Scientist: The target is the transcriptional regulator MraZ from Mycoplasmatota, possibly a single domain of it: MFIGEFHFNIDDKGRLFIPSDLRKDLGIEVVVARGIEACLYVYPLEAWKVIADKLSSLSFTKKNNREFSRLFLSGAYQKDIDTKGRINLDQLLIDYAHLHKECVIIGVGSRIEIWDKAEWQKYYLDRQSVIDTISEEIELDI

The starting minibinder is: SKKKEIKYIIDIILYNLRYIPRSRRARARVRARARRSGGSGEDEEEIYYYSEAIRNFIDENKRLIKELKKLV

Colleague: All the structures and outcomes here are computed predictions, and none is confirmed by experiment.

Scientist: The binder's Tyr19 hydrogen-bonds to the target's Glu5 and lies against His7, while its Tyr49 rests on the target's Phe8 and Phe17. Is isoleucine in place of Tyr19, with glutamine in place of Tyr49, harmful or helpful?

Colleague: Harmful, the prediction suggests. The variant has no reliable placement on MraZ, so contacts can't explain the loss. The starting design remains the parent sequence, on which further mutations are made.

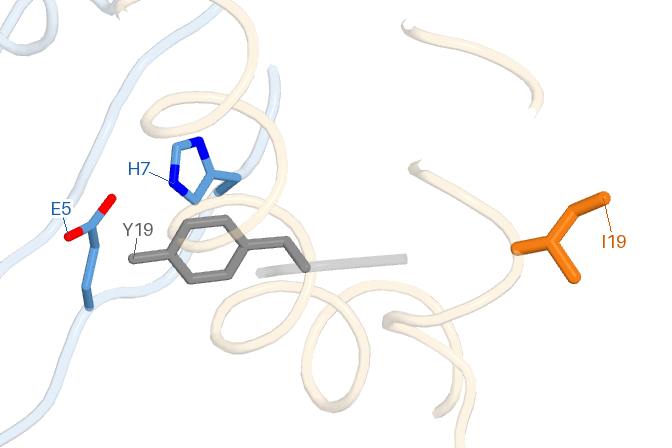
Isoleucine (orange) in place of Tyr19 (gray), overlaid on the parent's pose, with target Glu5 and His7 (blue). The close-ups each come from a single predicted structure, whose polar contacts are dashed; the text goes by what most predictions agree on, which may be fewer bonds.

Scientist: The binder's Tyr50 grazes target Phe8, and its Glu52 hydrogen-bonds to target Asn9. I'm curious whether valine in place of Tyr50 and tyrosine in place of Glu52 leave MraZ bound more firmly.

Colleague: No, less firmly, as modelled, and with no clear docking arrangement. Losing either the ring or the hydrogen bond could be responsible.

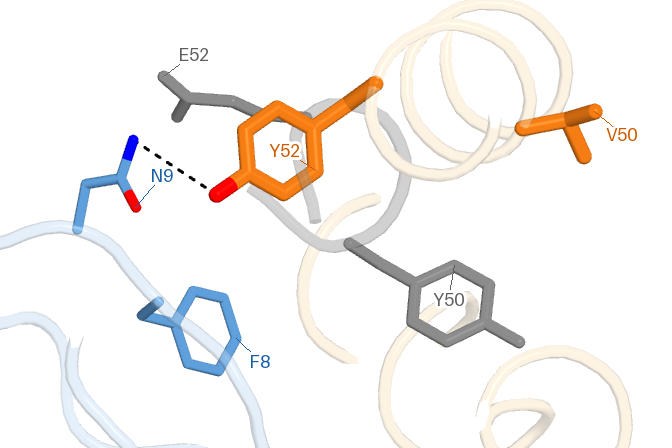
Tyrosine in place of Glu52 and valine in place of Tyr50, with target Phe8 and Asn9.

Scientist: What happens with methionine in place of Asp11, which touches target Leu125, plus asparagine in place of Tyr19, the partner of target Glu5 and His7?

Colleague: Predicted binding gets weaker. Where the binder sits becomes uncertain, and neither mutation can be singled out.

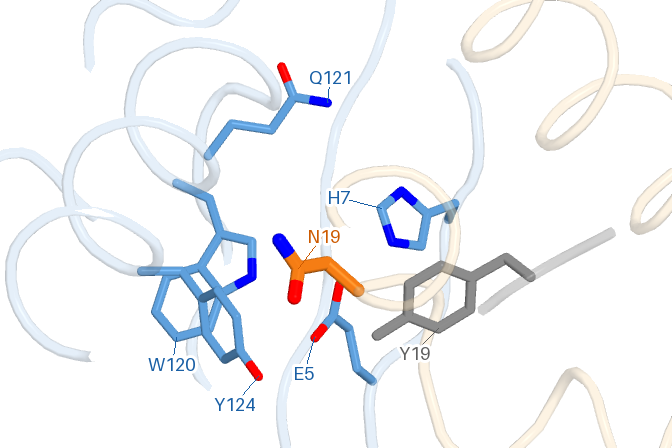
Asparagine in place of Tyr19, overlaid on the parent's pose near target Glu5 and His7.

Scientist: The binder's Glu60 forms a salt bridge with target Lys117. Is arginine in place of Glu60 better, worse or the same for binding?

Colleague: Worse, by the prediction, with no dependable pose. Reversing the charge probably turns attraction to that lysine into repulsion.

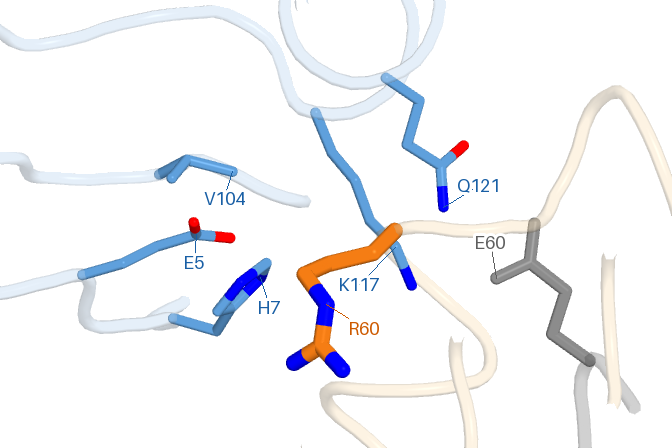
Arginine in place of Glu60, overlaid on the parent's pose near target Lys117 and Gln121.

Scientist: The binder's Asn16 hydrogen-bonds to target Gln121. True or false: glutamate in place of Asn16 strengthens binding.

Colleague: False; computed binding gets weaker, and the geometry is unresolved. Glutamate is longer, charged and unable to donate a hydrogen bond, any of which might suit this spot poorly.

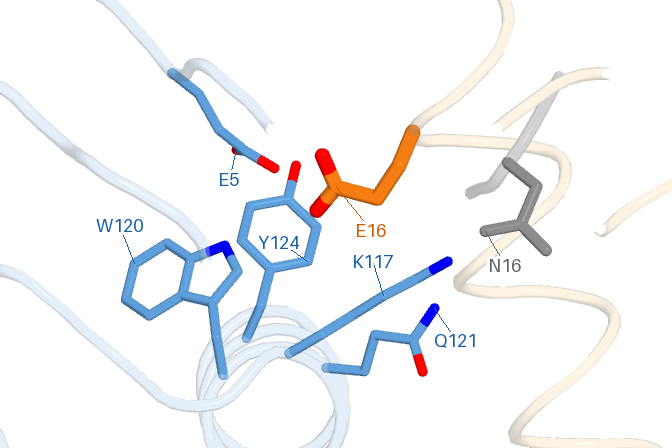
Glutamate in place of Asn16, overlaid on the parent's pose near target Lys117 and Gln121.

Scientist: Take phenylalanine in place of Tyr19, serine in place of Glu42, aspartate in place of Glu52 and aspartate in place of Phe57. On the target, the old residues meet Glu5 and His7, Arg23, Asn9, and His7 and Lys117, respectively. Would this disrupt binding?

Colleague: Yes, binding is predicted to suffer, and no trustworthy pose emerges. A hydrogen-bonding hydroxyl, a salt bridge and a nonpolar contact all go together, so the cause is unclear.

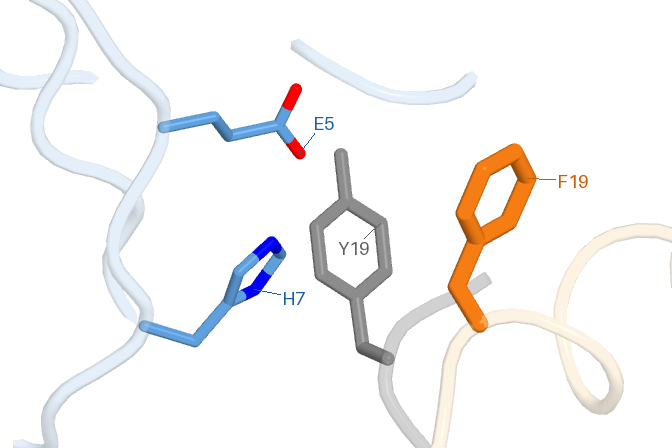
Phenylalanine in place of Tyr19, overlaid on the parent's pose near target Glu5 and His7.

Scientist: Now isoleucine in place of Asp11, leucine in place of Ile12, isoleucine in place of Leu14 and glutamine in place of Glu60. Asp11 touches target Leu125, Ile12 brushes target Gln121 and Leu125, Leu14 has no regular partner, and Glu60 pairs with target Lys117. Harmful or helpful?

Colleague: Harmful, going by the prediction. The binder can't be placed with confidence, and the combined result says little about each mutation.

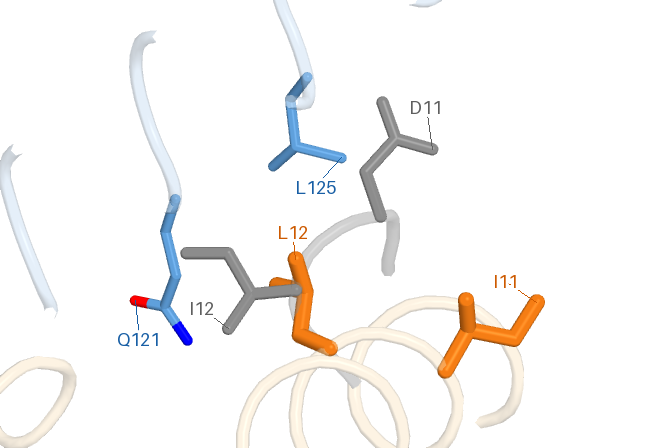
Leucine in place of Ile12 and isoleucine in place of Asp11, overlaid on the parent's pose near target Gln121 and Leu125.

Scientist: Glutamine in place of Asn16 keeps an amide like the one bonding to target Gln121. Does it hold MraZ more firmly than the parent sequence does?

Colleague: No, less firmly in the model, with no settled pose. Since the side chain only grows by a methylene, its length seems to matter.

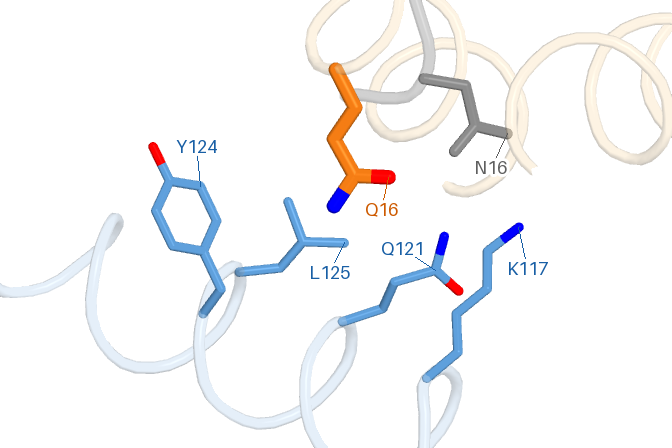
Glutamine in place of Asn16, overlaid on the parent's pose near target Lys117 and Gln121.

Scientist: The binder's Phe57 presses against the target's His7 and Lys117. What happens if we go with leucine in place of Phe57?

Colleague: Predicted binding improves greatly, and this becomes the parent sequence. Leucine only skims those residues, and binder Ala53 loses its contact with target His7. But binder Asn16 gains a hydrogen bond to target Lys117, Arg29 a salt bridge to target Asp21, and Arg33 a hydrogen bond to target Ser20. Removing the bulky ring may let the helices seat better.

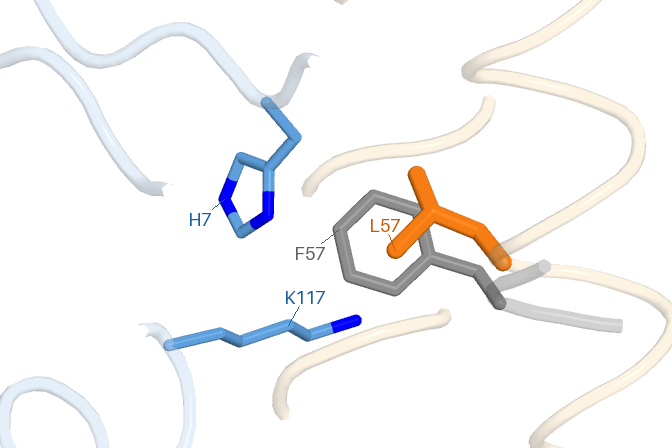
Leucine in place of Phe57, with target His7 and Lys117.

Scientist: The binder's Tyr50 now rests on target Phe8. Is leucine in place of Tyr50 better, worse or the same?

Colleague: Worse, as computed. Leucine still meets Phe8, while binder Ala53 shifts from target Phe8 to His7 and other neighbours add contacts. That doesn't readily explain the loss, though an aromatic ring may suit Phe8 better.

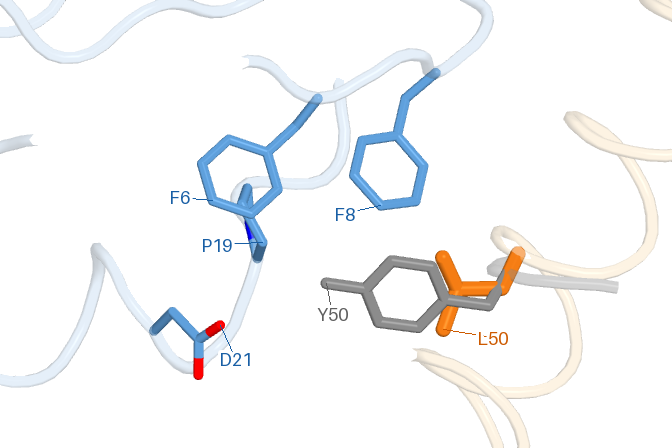
Leucine in place of Tyr50, with target Phe6, Phe8, Pro19 and Asp21.

Scientist: The binder's Asn16 now bonds to both Lys117 and Gln121 of the target. True or false: threonine in place of Asn16 strengthens binding.

Colleague: False; predicted binding gets far weaker, with no reliable placement. Glutamate and glutamine also do worse, so asparagine's particular reach and amide probably matter together.

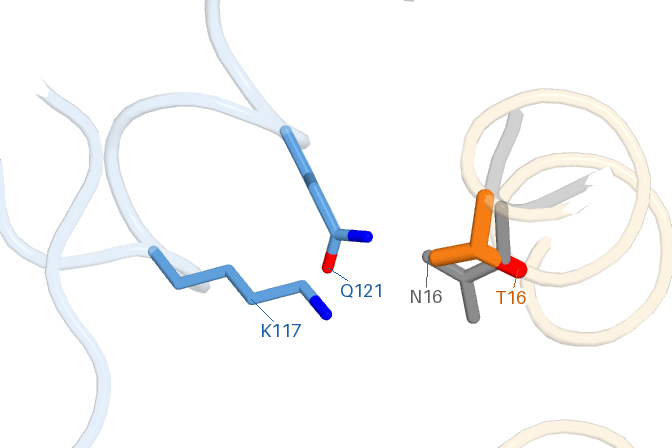
Threonine in place of Asn16, overlaid on the parent's pose near target Lys117 and Gln121.

Scientist: The binder's Tyr19 meets target Glu5 and His7, and its Glu60 pairs with target Lys117 near the target's like-charged Glu102. Would serine in place of Tyr19 and tryptophan in place of Glu60 disrupt binding?

Colleague: Yes, severely, in the prediction. Serine touches His7 but misses Glu5, and tryptophan trades the salt bridge for glancing contacts. Binder Tyr15 also lets go of target His7, and Asn16 loses its bond to target Lys117. The polar network seems to loosen, though either mutation could be responsible.

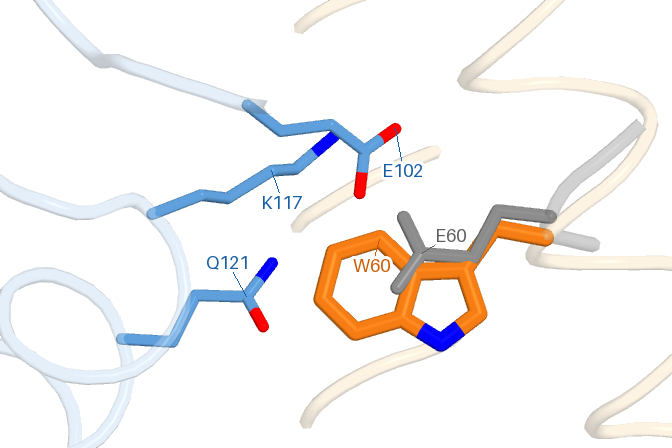
Tryptophan in place of Glu60, with target Glu102, Lys117 and Gln121.

Scientist: The binder's Tyr49 lies on target Phe8 and Phe17. Is glutamine in place of Tyr49, by itself, harmful or helpful?

Colleague: Helpful, the model suggests, so it joins the parent sequence. Glutamine still contacts both rings, while binder Tyr15 gains packing against target Glu5, and Glu45 against target Phe17. A slimmer side chain may allow a closer fit.

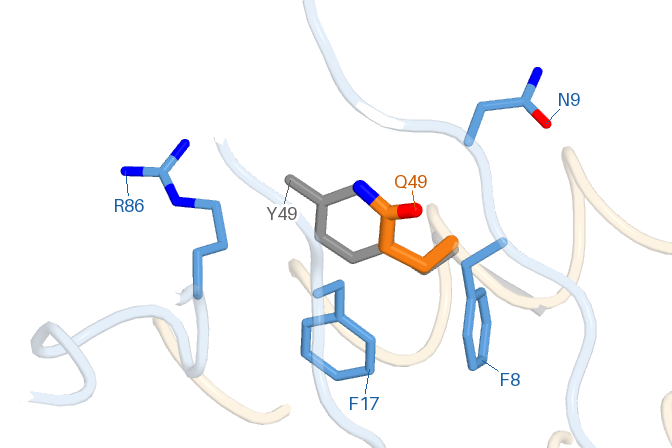
Glutamine in place of Tyr49, with target Phe8, Asn9, Phe17 and Arg86.

Scientist: The binder's Arg29 pairs with target Asp21. Its Glu46 lies on target Phe17, hydrogen-bonds to the backbone and side chain of target Ser20, and pairs with target Arg23. I'm curious whether serine in place of Arg29 and aspartate in place of Glu46 give a firmer hold.

Colleague: No, the expected hold is much less firm. Serine loses the Asp21 salt bridge, while aspartate keeps the polar links but no longer packs against Ser20. The lost charge pair, the shorter reach or both could explain it.

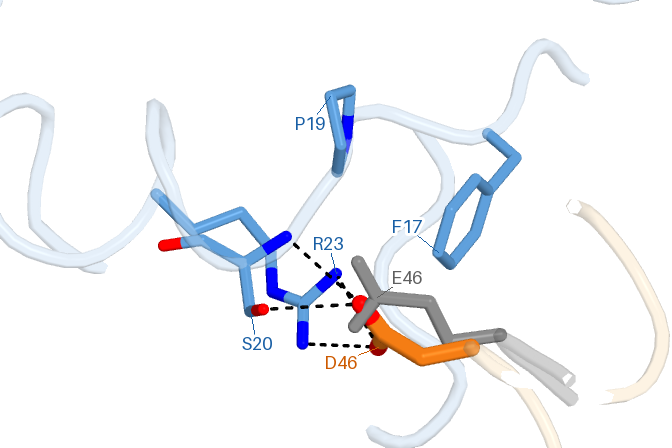
Aspartate in place of Glu46, with target Phe17, Pro19, Ser20 and Arg23.

Scientist: What happens with isoleucine in place of Tyr19, histidine in place of Ser23, aspartate in place of Ser37 and glutamine in place of Glu60? Tyr19 meets target Glu5 and His7, Glu60 pairs with target Lys117, and neither serine makes lasting contact.

Colleague: Modelled binding improves, and all four enter the parent sequence. Isoleucine keeps the His7 contact but gives up Glu5. The new histidine lies against target Phe6 and hydrogen-bonds to the backbone of target His7. Glutamine hydrogen-bonds to Lys117, and aspartate stays out of the interface. The histidine's foothold plausibly helps, but no variant isolates it.

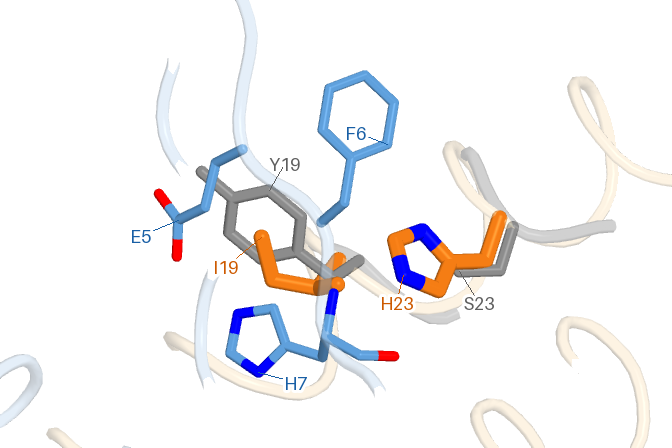
Isoleucine in place of Tyr19 and histidine in place of Ser23, with target Glu5, Phe6 and His7.

Scientist: The binder's Glu46 still engages target Phe17, Ser20 and Arg23. Is arginine in place of Glu46 better, worse or the same?

Colleague: Far worse, by the prediction, with no credible docking. Arginine can't accept hydrogen bonds as a carboxylate does, and it probably repels Arg23.

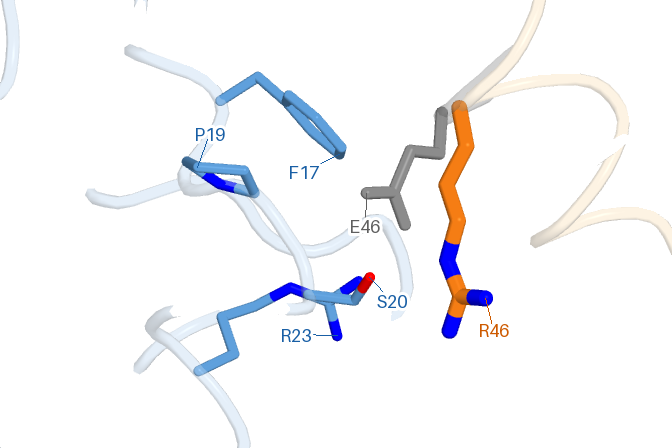
Arginine in place of Glu46, overlaid on the parent's pose near target Phe17, Ser20 and Arg23.

Scientist: The binder's Ile12 only brushes target Gln121 and Leu125, and its Ala53 touches target Phe8. True or false: leucine in place of Ile12 with glycine in place of Ala53 strengthens binding.

Colleague: True, predicted binding improves, and both pass into the parent sequence. Leucine nestles against Gln121 and Leu125, while glycine just grazes target His7. Binder Gln49 gains a hydrogen bond to the backbone of target Asn9, and His23 packs against target His7, though some contacts go, including binder Asp11's with target Leu125. Leucine's shape may fit better, or glycine may make room for a closer approach.

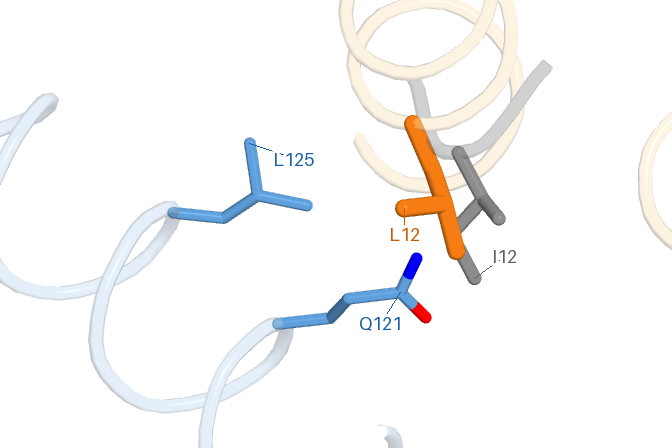
Leucine in place of Ile12, with target Gln121 and Leu125.

Scientist: The binder's Arg33 hydrogen-bonds to target Ser20. Would tyrosine in place of Arg33 disrupt binding?

Colleague: No, computed binding looks about the same, and the parent sequence keeps arginine. Tyrosine finds no steady partner, but binder Glu42 gains packing against target Phe17 and Arg23, which may compensate.

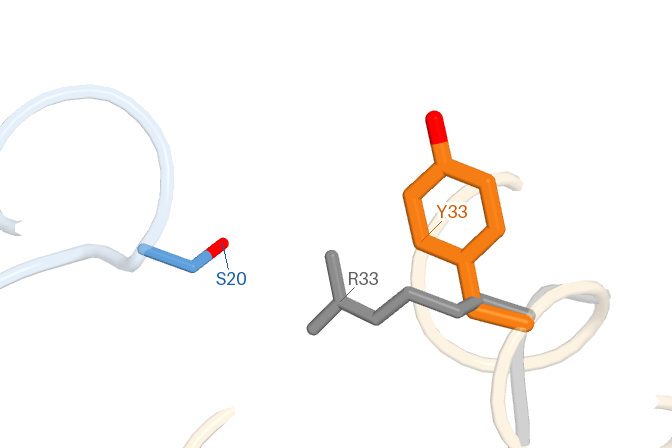
Tyrosine in place of Arg33, with target Ser20.

Scientist: The binder's Tyr8 rests on target Leu125, and its Leu57 on target His7. Is arginine in place of Tyr8, with phenylalanine in place of Leu57, harmful or helpful?

Colleague: Harmful, as predicted, so neither is kept. Arginine hardly reaches Leu125, and phenylalanine again presses on target His7 and Lys117. This fits the earlier preference for leucine, but losing the tyrosine could also contribute.

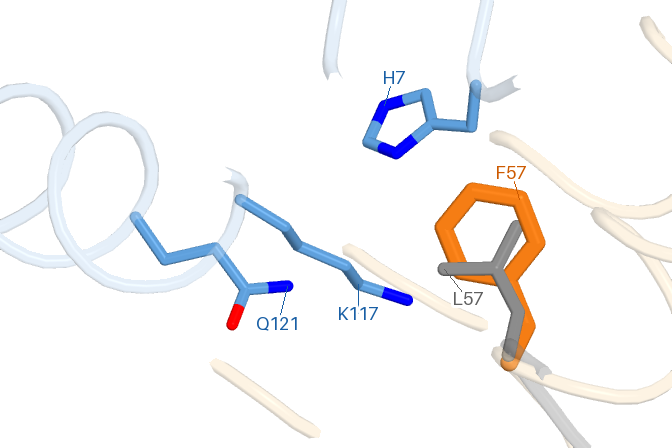
Phenylalanine in place of Leu57, with target His7, Lys117 and Gln121.

Scientist: Which design is best overall?

Colleague: The one carrying Leu12, Ile19, His23, Asp37, Gln49, Gly53, Leu57 and Gln60, predicted to bind far better than the start: SKKKEIKYIIDLILYNLRIIPRHRRARARVRARARRDGGSGEDEEEIYQYSEGIRNLIDQNKRLIKELKKLV

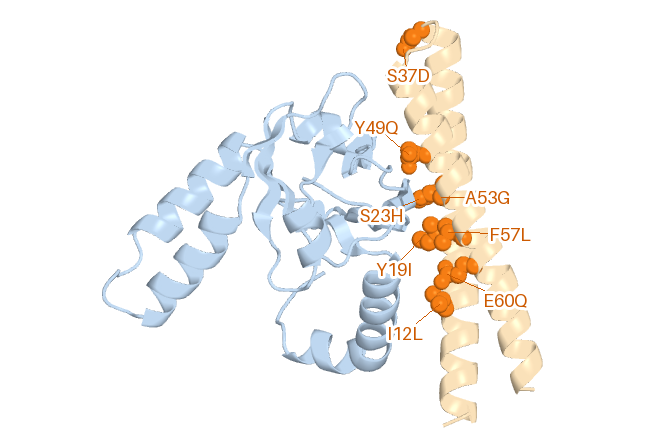
The final complex, with MraZ pale blue, the binder pale orange and the changed side chains as orange spheres.

Scientist: So what does MraZ want from a binder?

Colleague: The predictions favor two helices covering the target's strand from Glu5 to Asn9 and the patches on either side. On the binder's first helix, Tyr8 and Leu12 offer nonpolar surface to target Leu125, Tyr15 hydrogen-bonds to target Glu5 and Trp120, and the short amide of Asn16 meets target Gln121. Binder Ile19 and His23 cover target His7, although their support comes from a combined variant.

On the second helix, they favor glutamate at 46 beside target Ser20 and Arg23, glutamine at 49 and tyrosine at 50 against the target's phenylalanines, and leucine at 57. Position 60 seems to suit a side chain that can accept a hydrogen bond from target Lys117.

They argue against arginine at 46 or 60, replacing Asn16, and phenylalanine at 57. They also caution against discarding every mutation in a losing variant, since Leu12, Ile19, Gln49 and Gln60 each first appear in one, yet all belong to the best design.